The starting design is an antibody Fv that sits against a largely helical face of its target, an acyl carrier protein from Actinomycetes. Binding predictions and structures throughout come from computation, not measurement.

Target sequence: MSTDTIEAVRGVVAQHAALERDPATLAPDDDLFDAGMTSHRSVNLMMALEEELDVEFPDSALTRETFTSLRSIATAVDQVRG

Starting design: VH: EVQLVESGGGLVQPGGSLRLSCAASGFTFSDYFMSWVRQAPGKGLEWVSVIWDNGITNYADSVKGRFTISRHNSKNTLYLQMNSLRAEDTAVYYCARLEDEDDVWGQGTTVTVSS VL: DIVMTQSPSFLSASVGDRVTITCRASQGNAIYLAWYQQKPGKAPKLLIYAADKLASGVPSRFSGSGSGTEFTLTISSLQPEDFATYYCQQETFKLPTTFGQGTKLEIK

Backbone model:
């Protein structure tokens, strides 16, 4: 997992997750649902990540655990990319 | 006050069609995904369909190909077009905005499919 | 297909009892789990959202727990108004809503 992937994910979160706090203040392991992301917004975020990062998440990655933090999302993106 | 009011239910013969409507008020309708949930007499709740705020739709397997969900955002109205109706579609149909803690249900409209 | 199975389907209990209802998902990919109460002729009422958070206006005798594939609704001291049918509901990234078959709670 690269720091570049975490920062790419942060950019998408900033545009699509509708958090109540500045995404720049999120640590990689901070819980996005605790930061205000609803289940609806997590689905929108998943779709935005696929579009903007040109990835397709496998069914095994489509879990709440994967979408809990910037790091867990970035790990899944890196795994898809190989 | 947030409200959802369903209409368009009635008695219809097998193979027939009905269009259900749900009038929404008290919130910015275009910002939310909207769902239809049904309940057959004496049975449990069954999700039917959802339409996302971006217009993407999903359907339960039991209605796929026969039902079409749609929305008209400037009229604050959700629709369910039901074609090729069957006896097992007999139910109370609820319009719902299912958003985590911010859950809203209508009172339901009854569809009866019978000869 | 994602299946939510509640147990028991039917429960008879007395006022004051502690009641536990379990919901099992066929897959552990839920992003959201809720519990609803429904009385005859009425729309469902949200009790618990996000597996363990109490909805506004719901008495504290209701609680939820669980994760993955197994979730539990508990009523710590049953009251007369709690006799109803209870449903679990989950969302996943692929299917936004699936309900359990329901648990009917009746007076003993």
């Amino acid at each position: 997992m690269s720091t570049d992937t975490i920062e790419a994910v942060r950019g998408v979160v900033a545009q699509h997750a509708a958090l109540e706090r500045d995404p720049a203040t999120l640590a990689p392991d901070d819980d996005l649902f605790d930061a205000g992301m609803t289940s609806h917004r997590s689905v929108n975020l998943m779709m935005a990540l696929e579009e903007e990062l040109d990835v397709e998440f496998p069914d095994s990655a489509l879990t709440r655990e994967t979408f809990t933090s910037l790091r867990s999302i970035a790990t899944a993106v890196d795994q898809v990319r190989g | 006050e947030v409200q959802l009011v369903e209409s368009g239910g009635g008695l219809v013969q097998p193979g027939g069609s009905l269009r259900l409507s749900c009038a929404a008020s008290g919130f910015t309708f275009s910002d939310y995904f909207m769902s239809w949930v049904r309940q057959a007499p004496g049975k449990g709740l069954e999700w039917v369909s959802v339409i996302w705020d971006n217009g993407i739709t999903n359907y339960a397997d039991s209605v796929k190909g026969r039902f079409t969900i749609s929305r008209h955002n400037s009229k604050n109205t959700l629709y369910l077009q039901m074609n090729s109706l069957r006896a097992e579609d007999t139910a109370v149909y609820y319009c719902a905005r299912l958003e985590d803690e911010d859950d809203v249900w209508g009172q339901g409209t009854t569809v009866t499919v019978s000869s | 297909d994602i299946v939510m199975t509640q147990s028991p389907s039917f429960l008879s209990a007395s006022v004051g009892d502690r009641v536990t209802i379990t919901c099992r998902a066929s897959q552990g990919n839920a992003i959201y789990l809720a519990w609803y109460q429904q009385k005859p002729g009425k729309a469902p009422k949200l009790l618990i959202y996000a597996a363990d958070k109490l909805a506004s206006g719901v008495p504290s005798r209701f609680s939820g727990s669980g994760s993955g594939t197994e979730f539990t609704l508990t009523i710590s001291s049953l009251q007369p108004e709690d006799f109803a049918t209870y449903y679990c509901q989950q969302e996943t990234f692929k299917l936004p809503t699936t309900f359990g078959q329901g648990t009917k709670l009746e007076i003993k």

Numbering runs sequentially along each chain. Antibody residues are labelled heavy-chain or light-chain, and unlabelled residues are the target's.

Heavy-chain F33, W52 and I56 together cover H40, V43 and M47, while heavy-chain D100 lies against T38 and hydrogen-bonds to S39. Light-chain I31, Y32 and E91 also gather around S39, with light-chain I31 reaching R64. Light-chain F93 rests among S42, V43, M46, L62, T63 and F67, and light-chain K94 pairs with D59. Each step makes one substitution in the parent sequence, the best design so far.

The first step is light-chain K94Y in CDR-L3, and predicted binding moves downward. The lysine forms a salt bridge with D59 and leans on L62, whereas the tyrosine variant has no reliably modelled pose. Losing the positive charge opposite D59 is a plausible cause. The lysine stays.

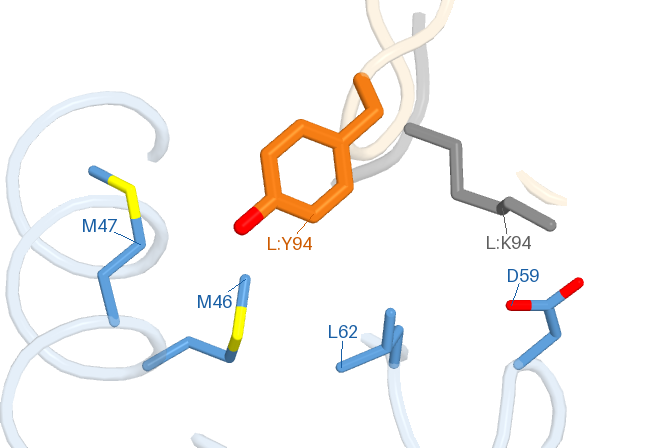
Light-chain K94Y near target M46, M47, D59 and L62, with the old side chain gray, the new one orange and target residues blue. Here and below, any dashes link polar atoms that lie close in one sampled model; the text counts only contacts that most of the models share.

For heavy-chain D31E in CDR-H1, the computed verdict is inconsequential. The aspartate has no steady contact, and the glutamate hydrogen-bonds to R41 through its backbone. That bond brings no clear advantage, so the parent sequence stands.

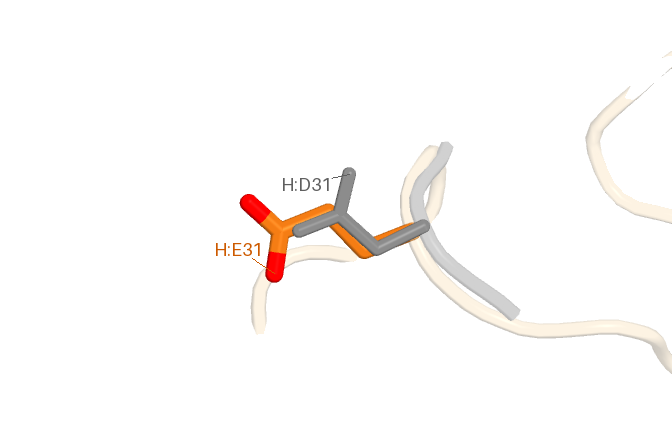
Heavy-chain D31E, with the old binder laid onto the new pose and no target residue close enough to draw.

The light-chain P96T variant's affinity is estimated to be higher than the parent's. Neither residue makes steady contact from this CDR-L3 position. Elsewhere, heavy-chain E99 now meets T38 and hydrogen-bonds to H40, while light-chain I31 stops packing against R64. Replacing a rigid proline may let the loops settle differently. This becomes the parent sequence.

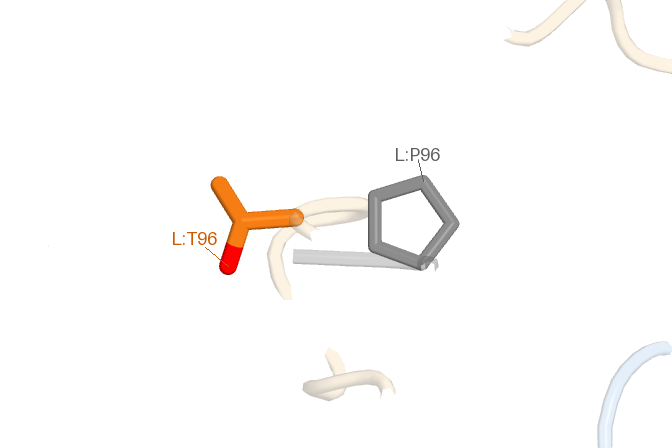
Light-chain P96T, with no target residue close enough to draw.

With light-chain Y32M in CDR-L1, predicted engagement improves. The tyrosine lies against S39, while the methionine only grazes S39 and R64. Nearby, light-chain A30 gains a backbone-to-backbone hydrogen bond with R64. Shedding the bulky ring may give the loop room to approach. The substitution is carried forward.

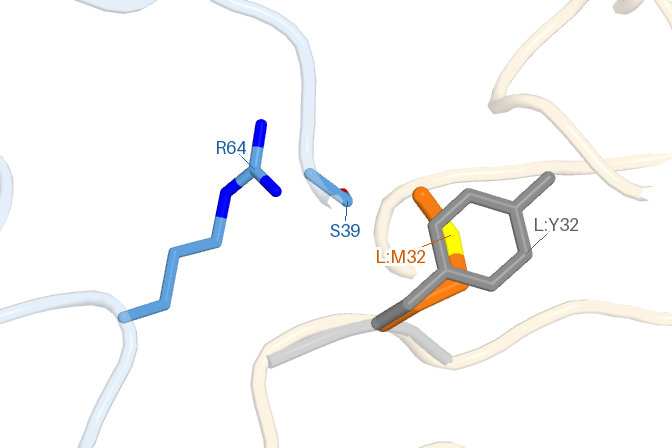
Light-chain Y32M beside target S39 and R64.

Given light-chain F93Y in CDR-L3, the binder is expected to grip about the same. Tyrosine keeps all of phenylalanine's contacts in the mostly hydrophobic pocket and adds a hydrogen bond to S42. That bond may only repay the cost of taking the hydroxyl out of water. Phenylalanine remains.

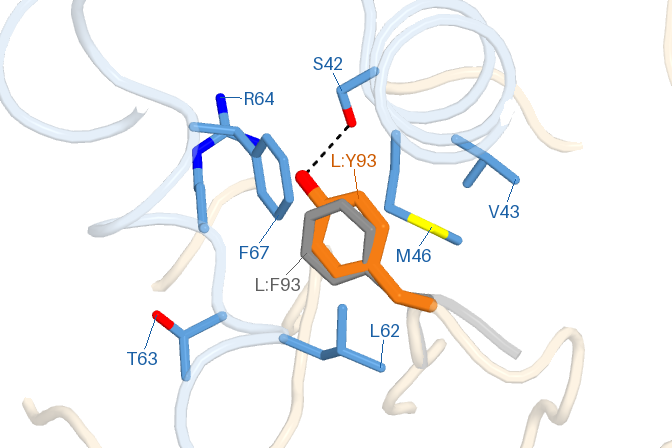
Light-chain F93Y among target S42, V43, M46, L62, T63, R64 and F67.

If the binder takes on light-chain F93L, its predicted engagement is impaired. Leucine keeps most of the ring's partners but loses M46. Light-chain M32 settles against S39, and the bond from light-chain A30 to R64 disappears. The smaller side chain probably fills the pocket less well, and it is dropped.

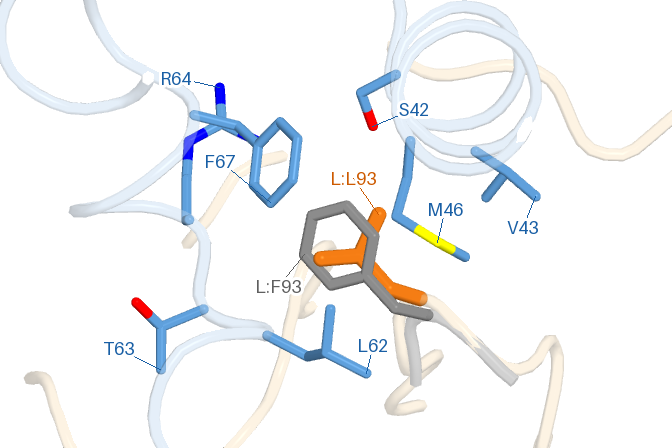
Light-chain F93L in the pocket around target V43, M46, L62 and F67.

After light-chain L95I, also in CDR-L3, modelled binding moves neither up nor down. Leucine touches V43 in the parent, while isoleucine finds no steady partner. That contact seems to contribute little, and leucine is retained.

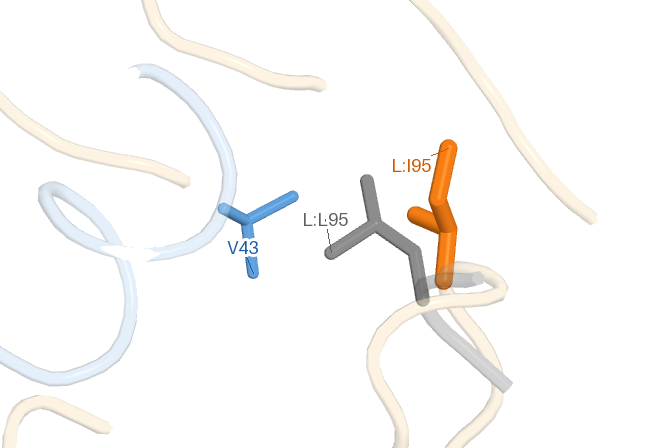
Light-chain L95I near target V43.

The predicted verdict on light-chain L95R is detrimental. Leucine's packing against V43 gives way to an arginine that merely brushes V43 and M47, and light-chain A30 loses its bond to R64. Since isoleucine also loses the packing without penalty, the likelier trouble is a long, charged side chain beside hydrophobic residues. The parent is unchanged.

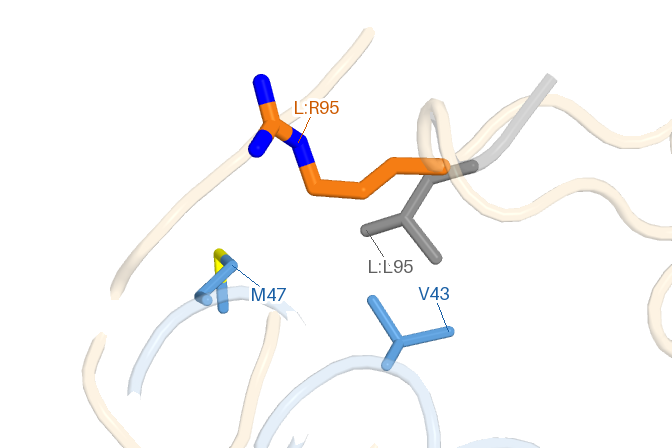
Light-chain L95R near target V43 and M47.

The heavy-chain D31W variant's estimated affinity is close to the parent's. In the current parent, aspartate already makes a backbone hydrogen bond to R41, and tryptophan does the same. A contact through the backbone fits this position's apparent indifference to side chain. Aspartate stays.

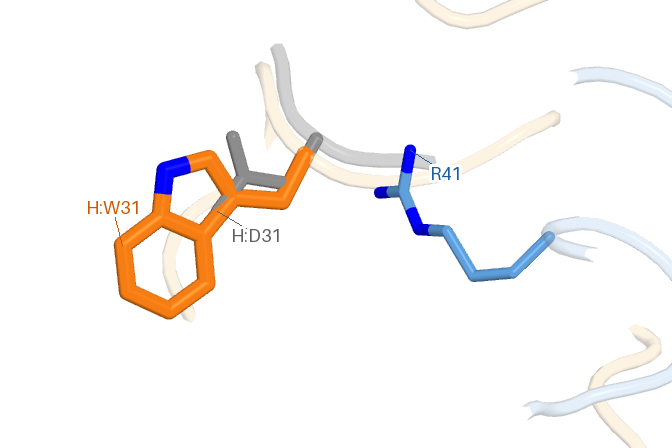
Heavy-chain D31W near target R41.

With light-chain I31V in CDR-L1, computed engagement is comparable to the parent's. Both residues lie against S39 and use their backbone to hydrogen-bond to S39 and R64. Valine also touches V43, to no evident benefit, so it is not adopted.

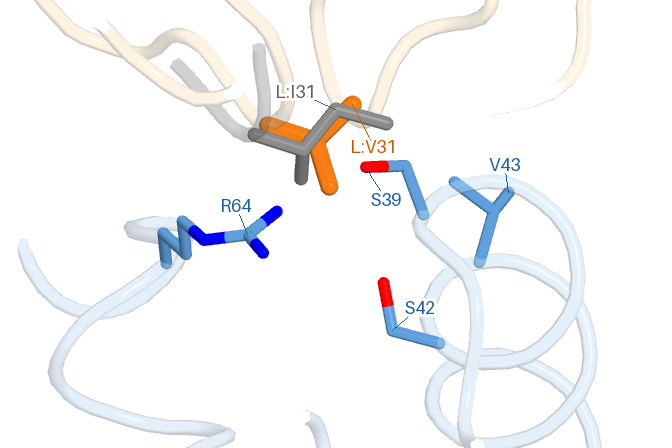
Light-chain I31V among target S39, S42, V43 and R64.

With heavy-chain W52L in CDR-H2, the binder is predicted to grip better. Tryptophan covers V43 and M47 in the parent, and leucine keeps only M47. Heavy-chain F33 now takes up V43, and light-chain E91 comes to rest against H40. The smaller hydrophobic residue seems to let others move in. This is the new parent sequence.

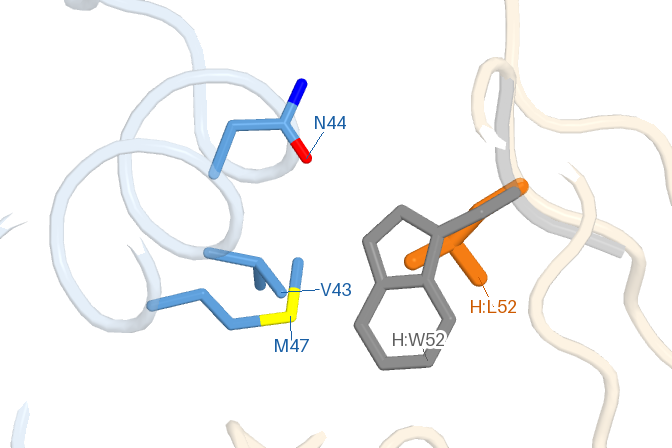
Heavy-chain W52L beside target V43, N44 and M47.

Should the binder take on light-chain I31W, its engagement is expected to suffer. Tryptophan spreads over S39, T63 and R64 but lacks isoleucine's backbone hydrogen bonds. Light-chain L95 picks up V43, while light-chain A30 loses its bond to R64 and light-chain K94 leaves L62. The large ring may push the loop out of position, and it is discarded.

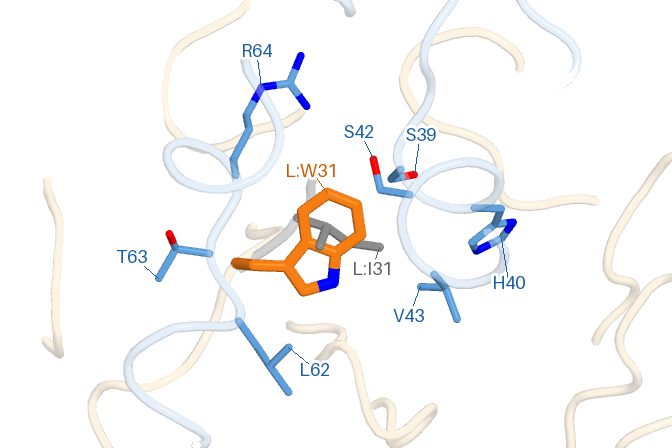
Light-chain I31W among target S39, H40, S42, V43, L62, T63 and R64.

Following light-chain A50V in CDR-L2, predicted binding holds level. Alanine scarcely reaches R64, whereas valine packs against it, but the light-chain A30 bond to that arginine is lost. The two changes may offset each other. Alanine stays.

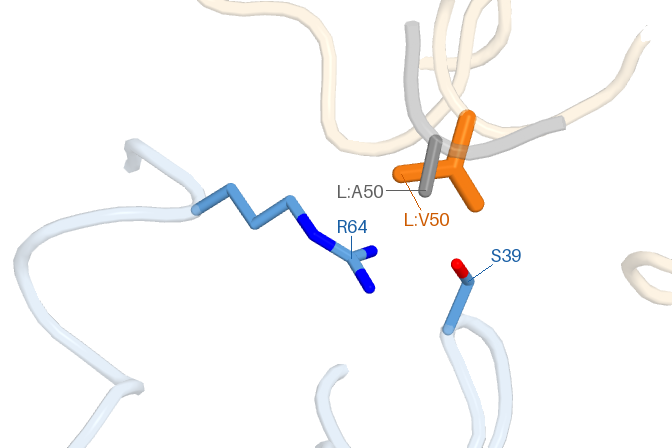
Light-chain A50V near target S39 and R64.

Light-chain F93V is computed to be detrimental. Valine holds V43, M46 and L62 but gives up S42, T63 and F67, and light-chain E91 no longer packs against H40. R64 gains a salt bridge with heavy-chain D100 and contact with light-chain A50, which apparently cannot compensate. As with leucine, an underfilled pocket is the likely cost, and phenylalanine stays.

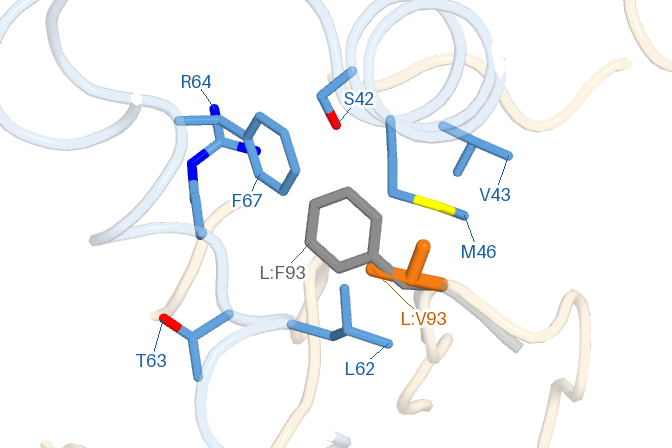
Light-chain F93V in the pocket around target S42, V43, M46, L62, T63 and F67.

The estimated affinity of light-chain I31N is near the parent's. Asparagine keeps the backbone bond to R64, still packs against and bonds to S39, and adds a hydrogen bond to S42. Small contacts shift elsewhere in both directions, including loss of the light-chain A30 bond. Modest size seems to matter more here than polarity. Isoleucine is kept.

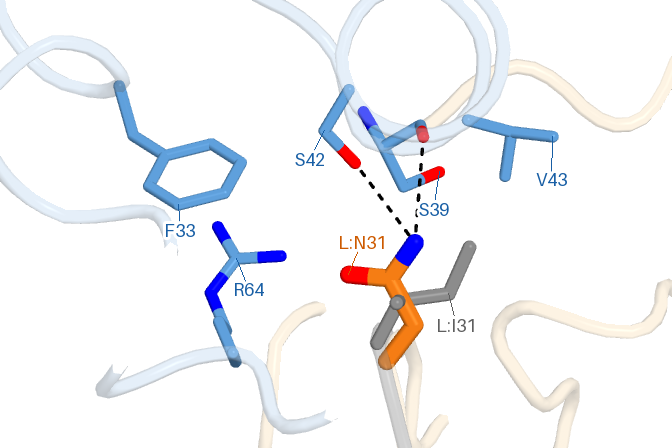
Light-chain I31N near target F33, S39, S42, V43 and R64.

Light-chain M32N leaves modelled engagement comparable to the parent's. Methionine by now rests against S39, while asparagine hardly touches it, and the light-chain A30 bond again disappears. This suggests that the earlier gain owes more to removing tyrosine than to methionine itself or to that bond. Methionine remains.

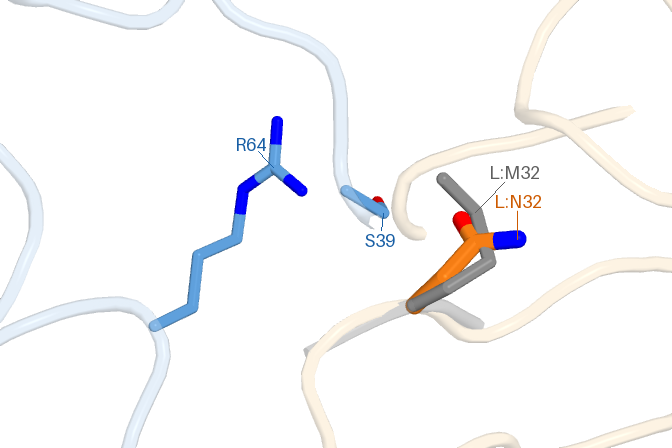
Light-chain M32N beside target S39 and R64.

With heavy-chain D53Y in CDR-H2, the binder is predicted to grip worse. Aspartate hydrogen-bonds to N44, whereas tyrosine only lies against it, and light-chain L95 gains contact with V43. The amide of N44 probably prefers a compact hydrogen-bond partner to an aromatic ring. Aspartate stays.

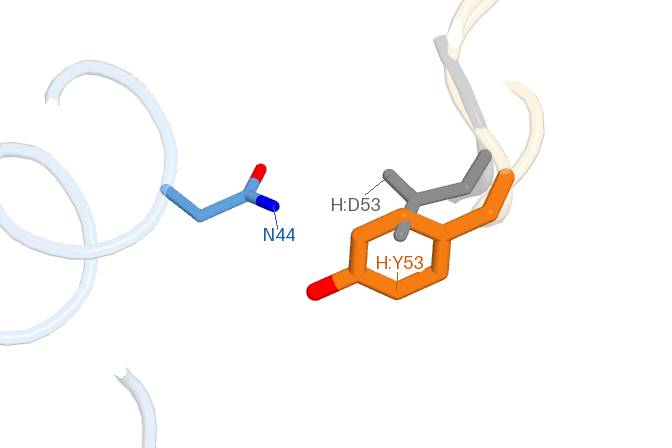
Heavy-chain D53Y beside target N44.

The best design overall carries light-chain P96T, light-chain Y32M and heavy-chain W52L. It is predicted to bind far better than the starting design, with a confidently modelled interface.

Final design: VH: EVQLVESGGGLVQPGGSLRLSCAASGFTFSDYFMSWVRQAPGKGLEWVSVILDNGITNYADSVKGRFTISRHNSKNTLYLQMNSLRAEDTAVYYCARLEDEDDVWGQGTTVTVSS VL: DIVMTQSPSFLSASVGDRVTITCRASQGNAIMLAWYQQKPGKAPKLLIYAADKLASGVPSRFSGSGSGTEFTLTISSLQPEDFATYYCQQETFKLTTTFGQGTKLEIK

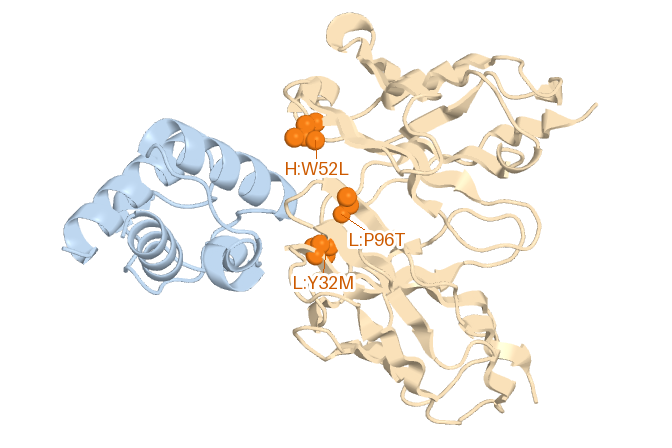
The final complex, with the target pale blue, the binder pale orange and side chains that differ from the start as orange spheres.

For this target, the predictions favor an aromatic ring, phenylalanine or tyrosine, at light-chain 93 to fill the pocket around V43, M46, L62 and F67. They also favor lysine at light-chain 94 opposite D59, and aspartate at heavy-chain 53 to hydrogen-bond with N44. In the final model, heavy-chain E99 and D100 and light-chain E91 supply hydrogen bonds along T38, S39 and H40, while heavy-chain F33 and I56 cover V43 and M47, though none of these positions is varied.

Around those contacts, the predictions favor moderate size: leucine at heavy-chain 52, isoleucine, valine or asparagine at light-chain 31, and methionine or asparagine at light-chain 32. Threonine is preferred to proline at light-chain 96. The choices to avoid are the large rings tried at light-chain 31, 32 and 94 and heavy-chain 52 and 53, smaller aliphatic residues at light-chain 93, and arginine at light-chain 95.